Single substitutions in a nanobody designed against a NIPSNAP domain-containing protein

The target was a NIPSNAP domain-containing protein from a marine sediment metagenome.

Target sequence: MVVYMLTVWYPFNKAQEVTNIVSKYTTFPDFITKWRVFGTAAGKKGVKSYNLIYVQDDKTAEATAYIVRLQQEFTDAVDGYTYKVEILLSMSDMQKAQAVKL

Starting nanobody (VHH), numbered sequentially along the chain: DVQLQESGGGLVQAGGSLRLSCAASGSISGMFLVGWWRQAPGKEREFVARITIYGSIKLADSVKGRFTISIDSAENTLALQMNRLKPEDTAVYYCFAFDSERYWGQGTQVTVSS

Predicted complex (target, then binder):
Amino acid sequence: MVVYMLTVWYPFNKAQEVTNIVSKYTTFPDFITKWRVFGTAAGKKGVKSYNLIYVQDDKTAEATAYIVRLQQEFTDAVDGYTYKVEILLSMSDMQKAQAVKL
Amino acid sequence: DVQLQESGGGLVQAGGSLRLSCAASGSISGMFLVGWWRQAPGKEREFVARITIYGSIKLADSVKGRFTISIDSAENTLALQMNRLKPEDTAVYYCFAFDSERYWGQGTQVTVSS
């Protein structure tokens, strides 16, 4: 299981425009097994959204392409929409990564 | 974790009406987005109608003027009133809700005979 953190920012006055696009995406490719969304107010940056995206282990190339392509629709349609994508490692996966022989 | 259950499907003659209801284990009016999707045999699931937490309603072009979506806060149900039904409306109708996650009902069959 691979976990992505998709962090999103958009102005408060763009919330309905964002919601209209979000309403189109009710299902995902099978390699995305869960998508959890939480939000907070981020001052001058408006809404900040935390997106935990759970992906099948051997599908990171496909998932990254899908996530970035989906975010392009939002950035194209919504002025002031920005995002960041991070791959999250478990503490045990962090330890395994440190042990990799180069 | 939100559980959704549809009811009110069935067989109806063309030109008739049906009212679908969706009961939820959580507050329907508190959801960020609630709505109805449908799937006809051999086709992909398609949008029918939705309500956002902002109160914005959208209907698919194919159902505008015939279908009405609403929330009954007292009963904690999402409703779809379907009037002037056509054979093309024949499908399984799914309740959908979104808040921290996306939730689907199991669906209710609507069959419109000519």

None of these nanobodies was made or assayed, and all structures and effects on binding are computed predictions.

The first mutant carried Y54K in CDR2 of the nanobody, where the tyrosine lay against the target's helical residues Q16 and T19. Compared with the starting design, the substitution was predicted to be deleterious. K54 kept no stable contact with the target. The binder's R50 also lost its hydrogen bond to target N20, and its T52 lost contact with target T19. A flexible, charged chain probably could not replace the broad face of the ring, and the rest of CDR2 appeared to loosen as a result. The starting design remained the incumbent, the best design so far.

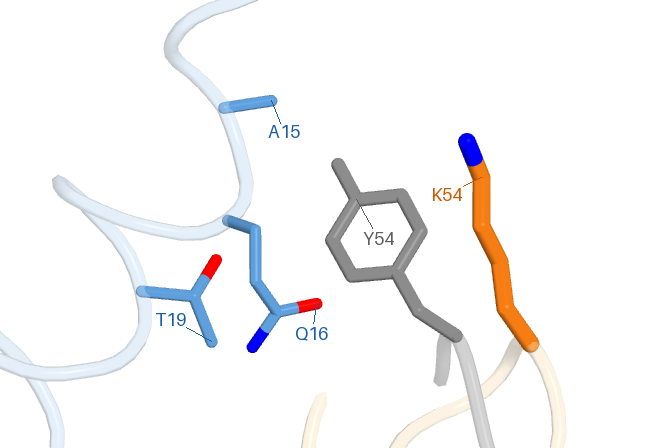
Y54K near target A15, Q16 and T19, with the old side chain in gray, the new one in orange and target residues in blue. Throughout, dashed lines are the polar contacts of just the one model drawn; some don't hold up in repeat predictions, and the text doesn't count them.

Y54S exchanged the same tyrosine, with its contacts to target Q16 and T19, for a small polar residue. This mutant was predicted to be deleterious and was set aside. S54 made no lasting contact, and the binder's T52 again came away from T19. Serine retains a hydroxyl group but is presumably too short to reach the helix from this position.

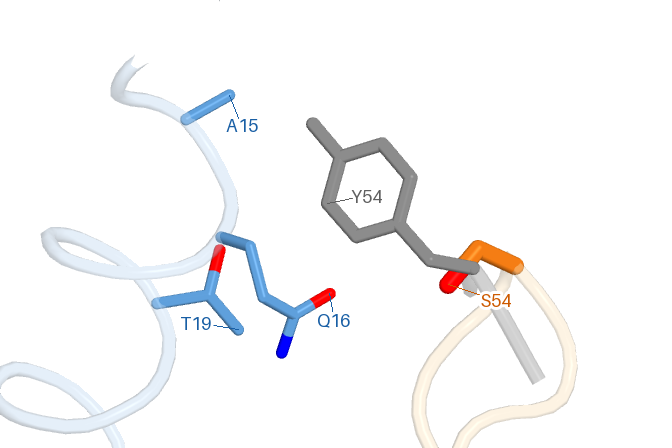
Close-up of Y54S with target A15, Q16 and T19.

In CDR3, R102E reversed the charge of an arginine that hydrogen-bonded to the backbone of target Y25 and rested against T26 and F28, all in a target loop. The predicted effect was strongly deleterious, and the incumbent stood. The mutant could not be placed reliably on the target, so its contacts could not be assessed. Glutamate is shorter than arginine and cannot donate a hydrogen bond to a backbone carbonyl, which may explain the loss.

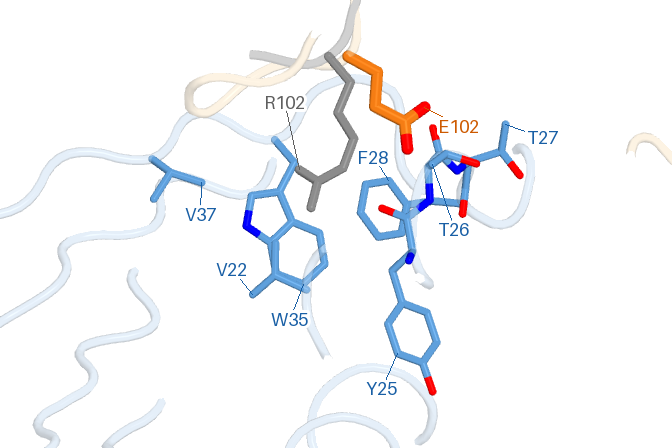
R102E, overlaid on the incumbent's pose, with target V22, Y25 to F28, W35 and V37.

R102N put a short, uncharged amide in place of the arginine that met target Y25, T26 and F28. It too was predicted to be strongly deleterious, with no dependable binding geometry, and was discarded. An introduced negative charge was therefore not needed to upset this site. Asparagine can donate hydrogen bonds, so the missing property was more likely arginine's reach, its positive charge or both.

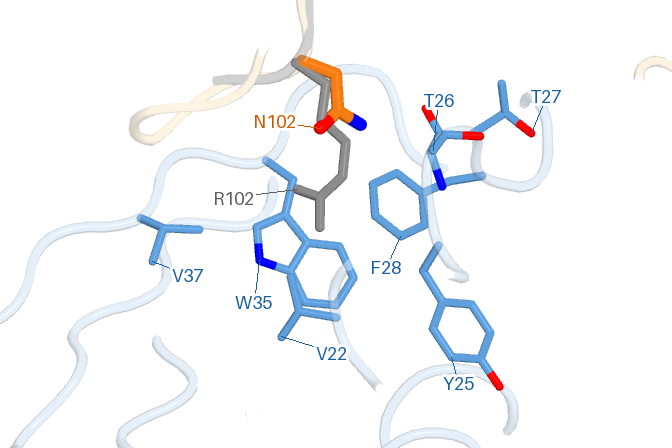
R102N, superimposed on the incumbent's pose, with target V22, Y25 to F28, W35 and V37.

F96S removed an aromatic ring at the base of CDR3 that contacted target T26, as did the binder's framework residues W37 and W104. The substitution was predicted to be strongly deleterious and was not retained. No trustworthy model of the complex emerged. The phenylalanine plausibly completed an aromatic surface around T26, in which serine would leave a gap, and it may also have supported the CDR3 loop.

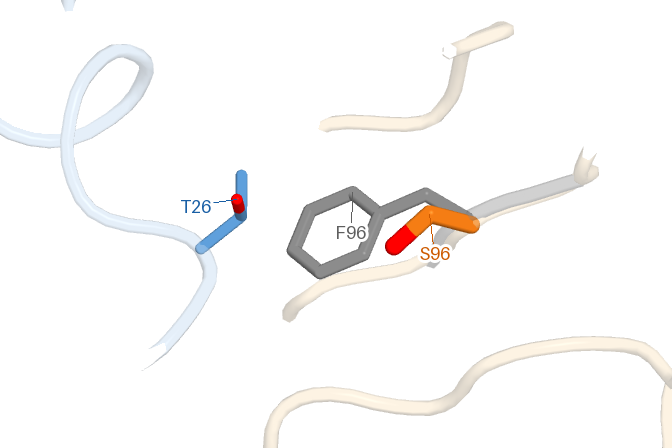
F96S, placed on the incumbent's pose, with target T26.

S100V altered a CDR3 serine that touched target F38 and formed a main-chain hydrogen bond with V37, both in a target strand. This substitution was predicted to be beneficial, and the mutant became the incumbent. V100 preserved both interactions and added contact with target R36, while the binder's Y54 gained contact with target A15. Side chains that branch at the β-carbon favor an extended backbone, so valine may have steadied the pairing with the strand while covering more of its surface.

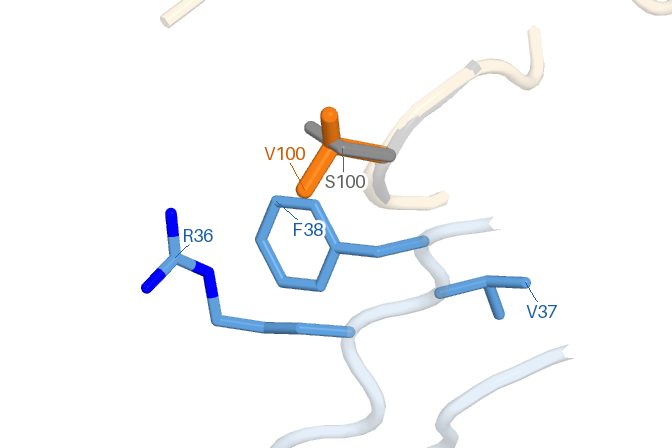
Close-up of S100V with target R36, V37 and F38.

Y54S was then examined in the V100 background, where the tyrosine spanned target A15, Q16 and T19. Once more it was predicted to be deleterious, leaving the incumbent unchanged. The serine had no persistent partner on the target, although this time no other contacts were lost. The cost thus seemed to come from removing the ring itself.

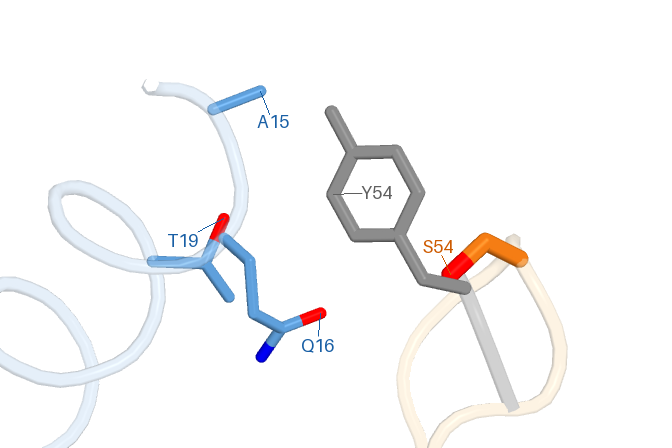
Y54S in the V100 background, with target A15, Q16 and T19.

Y54M offered a large, flexible, nonpolar side chain in place of the ring lying over target A15, Q16 and T19. The prediction was deleterious, and tyrosine was kept. Like lysine and serine, methionine failed to settle against the helix. Hydrophobicity alone apparently did not suffice, and the three replacements together suggested a preference for a flat, rigid side chain.

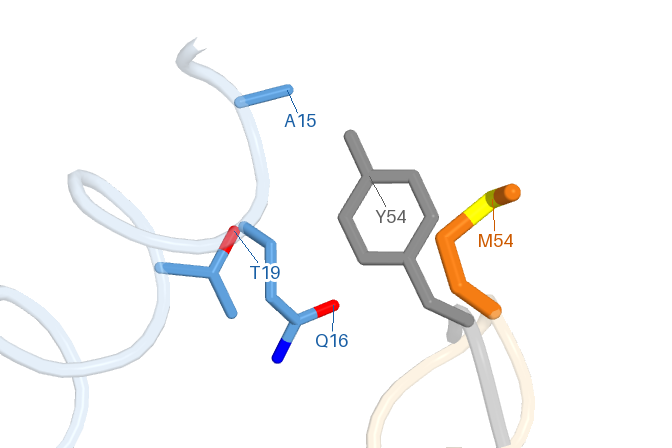
Close-up of Y54M with target A15, Q16 and T19.

In CDR1, F32Y added a hydroxyl group to a phenylalanine that leaned on target T19. The addition was predicted to be beneficial and was carried forward alongside V100. Y32 maintained the contact with T19, formed a hydrogen bond to it and also touched target V22. Threonine presents both a methyl and a hydroxyl group, and tyrosine probably suited it by providing a nonpolar face and a polar partner in one residue.

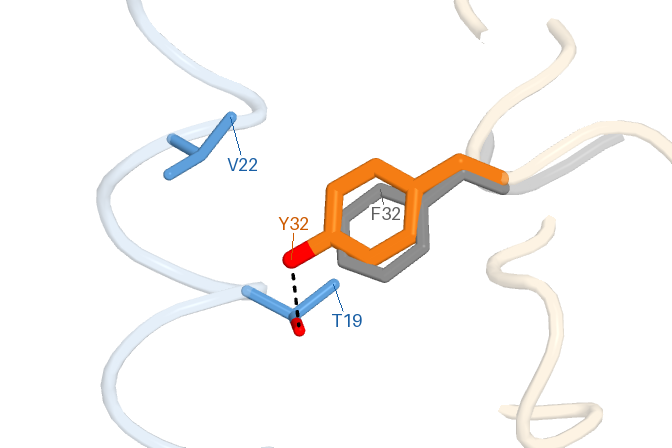
Close-up of F32Y with target T19 and V22.

At the adjacent CDR1 position, L33I replaced a leucine that contacted target S23 with its isomer. The mutant, predicted to be beneficial, became the incumbent and now carried Y32, I33 and V100. I33 lay against target T19 and V22 as well as S23. Because size and hydrophobicity were essentially unchanged, the gain most likely came from shape, with branching closer to the backbone fitting this turn of the helix more snugly.

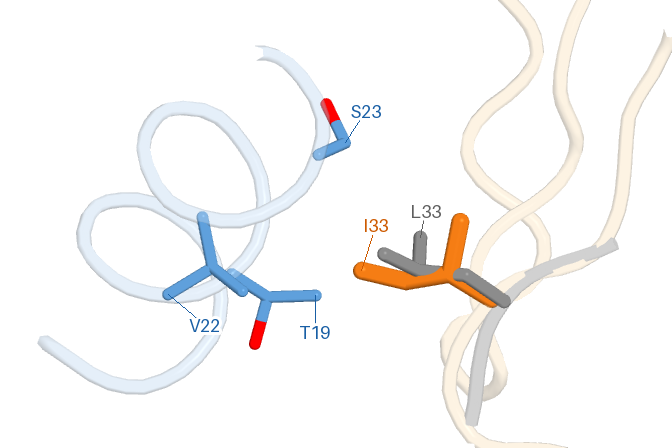
Close-up of L33I with target T19, V22 and S23.

T52L enlarged a CDR2 threonine that sat against target T19. It was predicted to be strongly deleterious and was rejected. L52 still touched T19, and the binder's E101 even gained a salt bridge with target K34. However, the binder's R50 lost the hydrogen bond and close contact that it had by then established with target S23, and Y54 lost contact with target A15. The bulkier leucine may have pushed the neighboring CDR2 residues out of position, at a cost that the new salt bridge did not repay.

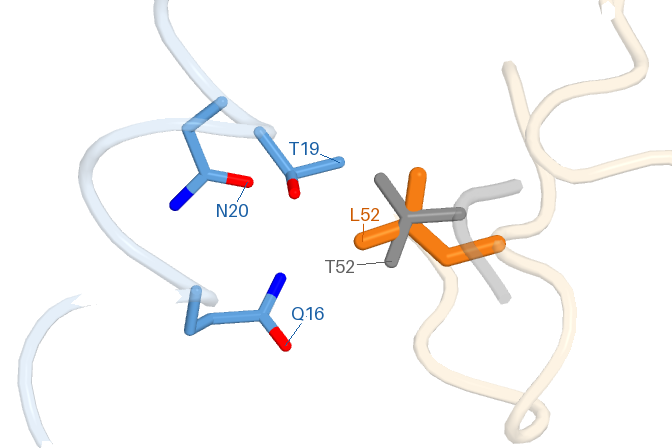
Close-up of T52L with target Q16, T19 and N20.

V100T swapped a methyl for a hydroxyl group on the CDR3 valine, which contacted target R36 and F38 and paired with the backbone of V37. This exchange was predicted to be neutral, so valine stayed. T100 retained the main-chain hydrogen bond and the F38 contact but not the contact with R36. The earlier advantage of valine over serine therefore probably owed more to the β-branched shape, which threonine shares, than to touching R36.

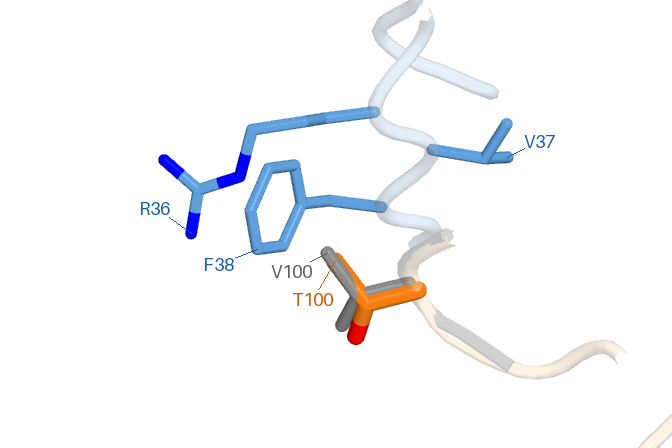
Close-up of V100T with target R36, V37 and F38.

S56D introduced a negative charge at a CDR2 serine that only grazed target N20. The mutant was predicted to be neutral and did not displace the incumbent. The aspartate likewise made only marginal contact with N20. This position presumably faced mostly solvent at the rim of the interface, where either small polar residue could be accommodated.

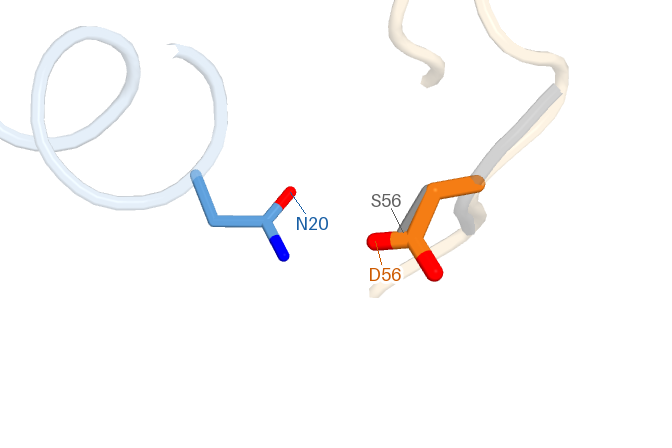
Close-up of S56D with target N20.

I33E placed a carboxylate where the CDR1 isoleucine met target T19, V22 and S23. A strongly deleterious effect was predicted, and isoleucine was retained. The mutant had no well-defined position on the target. Glutamate would probably have had to shed water against these uncharged residues, with no positive partner among them, while also giving up the nonpolar fit of isoleucine.

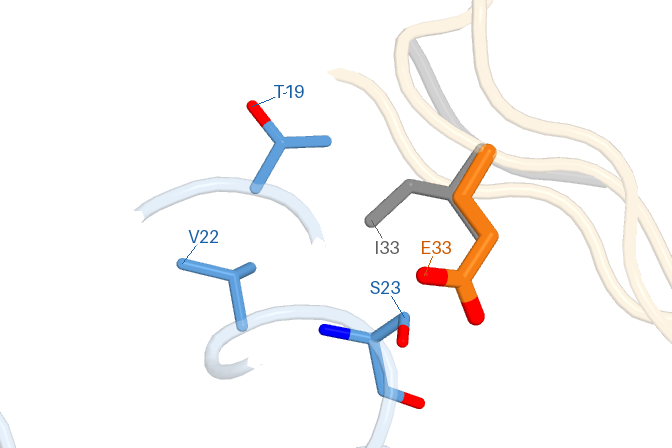
I33E, overlaid on the incumbent's pose, with target T19, V22 and S23.

F98M changed a CDR3 phenylalanine that bridged V22 on the target helix and V37 on the strand. Its effect was predicted to be neutral, and the incumbent was kept. M98 stayed in contact with V22 but no longer with V37. In contrast to position 54, this site appeared to accept a sizable nonpolar side chain without a ring, perhaps because the flexible methionine could adapt to the surface of V22.

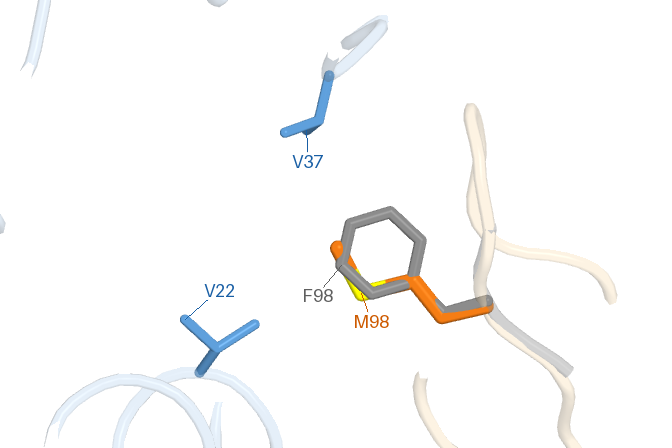
Close-up of F98M with target V22 and V37.

F96N substituted a polar amide for the CDR3 ring that abutted target T26. The mutant was predicted to be strongly deleterious and was dropped. N96 scarcely reached T26, and the binder's R102 and W104 lost their contacts with target F28 and T27, respectively. Together with the serine result, this suggested that the bulky nonpolar side chain at position 96 helped to seat its neighbors against the whole target loop.

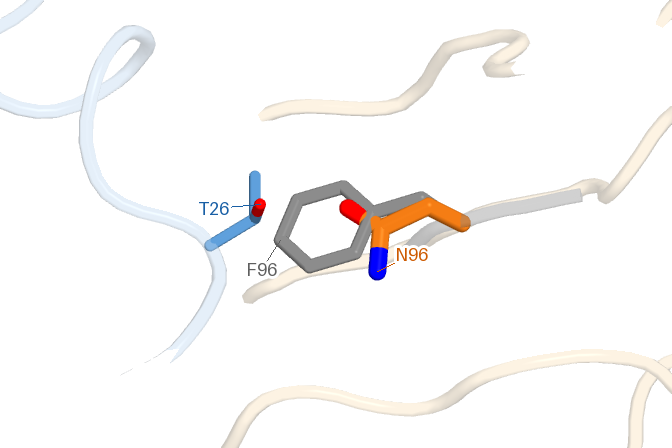
Close-up of F96N with target T26.

R102N was revisited in the incumbent carrying Y32, I33 and V100, where the arginine still bonded to the backbone of target Y25 and contacted T26 and F28. As before, it was predicted to be strongly deleterious and was not adopted. The placement of the mutant was again unreliable. The improvements elsewhere apparently could not compensate for the loss of this arginine's hold on the loop.

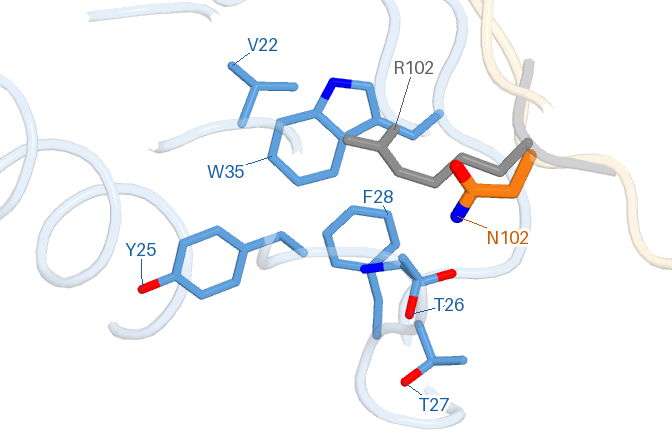
R102N, superimposed on the incumbent's pose, with target V22, Y25 to F28 and W35.

R102H put an imidazole ring in place of the same arginine, the partner of target Y25, T26 and F28. This substitution was also predicted to be strongly deleterious, and arginine was retained. H102 contacted T26 and F28, but its hydrogen bond went to the backbone of T26 rather than Y25, and the binder's W104 lost contact with target T27. These fairly modest changes did not fully explain the size of the penalty. Like glutamate and asparagine, however, histidine lacks the length and dependable positive charge of arginine.

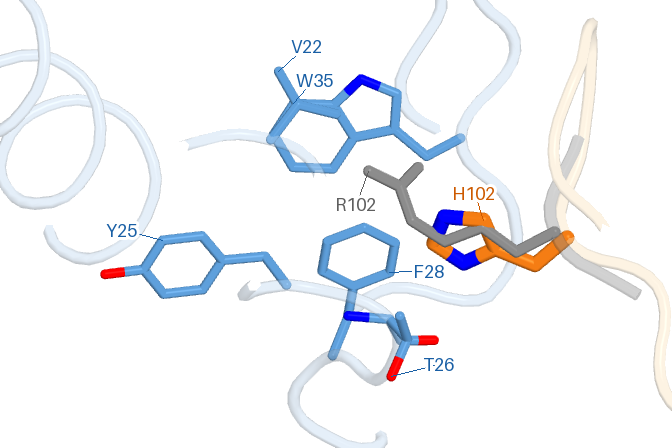
Close-up of R102H with target V22, Y25, T26, F28 and W35.

R50E reversed the charge of a CDR2 arginine that hydrogen-bonded to target N20 and S23 and lay against S23. The reversal was predicted to be strongly deleterious, so the incumbent held. No credible arrangement of the complex was obtained. The shorter glutamate probably could not span the helical turn as the guanidinium group did, although this mutant alone could not separate the effects of length and charge.

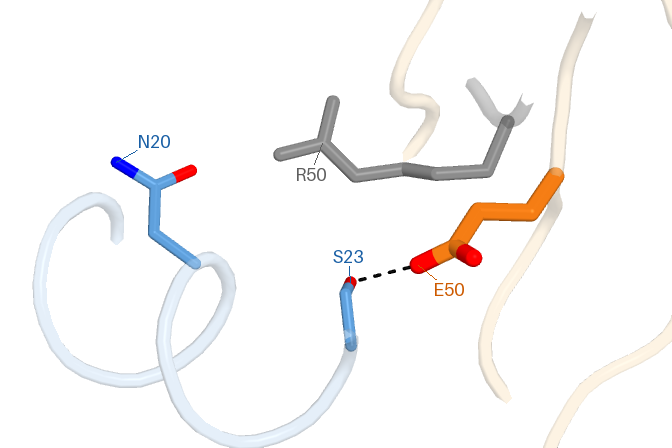
R50E, placed on the incumbent's pose, with target N20 and S23.

The best design overall combined F32Y, L33I and S100V. It was predicted to bind far better than the starting nanobody, and its interface was modelled with confidence. Y32 kept its hydrogen bond to target T19 in this model, although its contact with V22 did not persist.

Final sequence: DVQLQESGGGLVQAGGSLRLSCAASGSISGMYIVGWWRQAPGKEREFVARITIYGSIKLADSVKGRFTISIDSAENTLALQMNRLKPEDTAVYYCFAFDVERYWGQGTQVTVSS

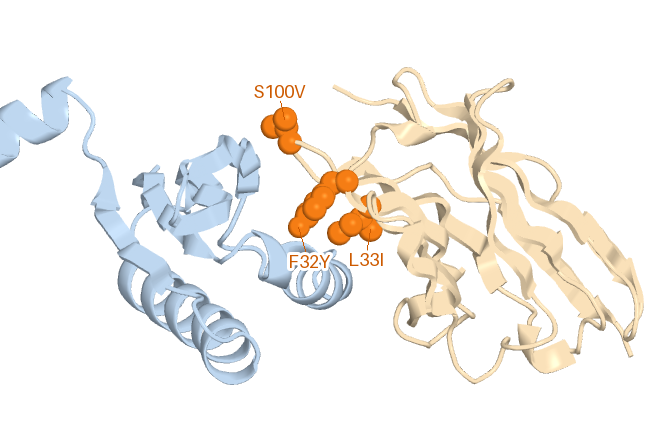
The final complex, with the target in pale blue, the nanobody in pale orange and the side chains that differ from the start as orange spheres.

Overall, the predictions favored a binder that engaged the target's helix, loop and strand together. Along the helix, from A15 to S23, they favored tyrosine at binder position 32 to hydrogen-bond with T19, isoleucine at 33 to fit against T19, V22 and S23, and arginine at 50 to bond with N20 and S23. Position 52 was better served by compact threonine than by leucine, and position 54 by the tyrosine ring than by any nonaromatic residue tried. On the loop from Y25 to F28, they favored phenylalanine at binder position 96 and arginine at 102, which tolerated none of the replacements examined. At the strand, they favored a β-branched valine or threonine at position 100, with its main chain paired to target V37, and a large nonpolar residue, phenylalanine or methionine, at position 98 over nearby V22. The binder's W37 and W104 on the loop, and its E101 in a salt bridge with target R36, also belonged to the interface but were not varied, while peripheral position 56 accepted serine or aspartate. The changes to avoid, according to the predictions, were glutamate at 33 or 50, loss of the arginine at 102, small polar residues at 96, added bulk at 52 and removal of the ring at 54.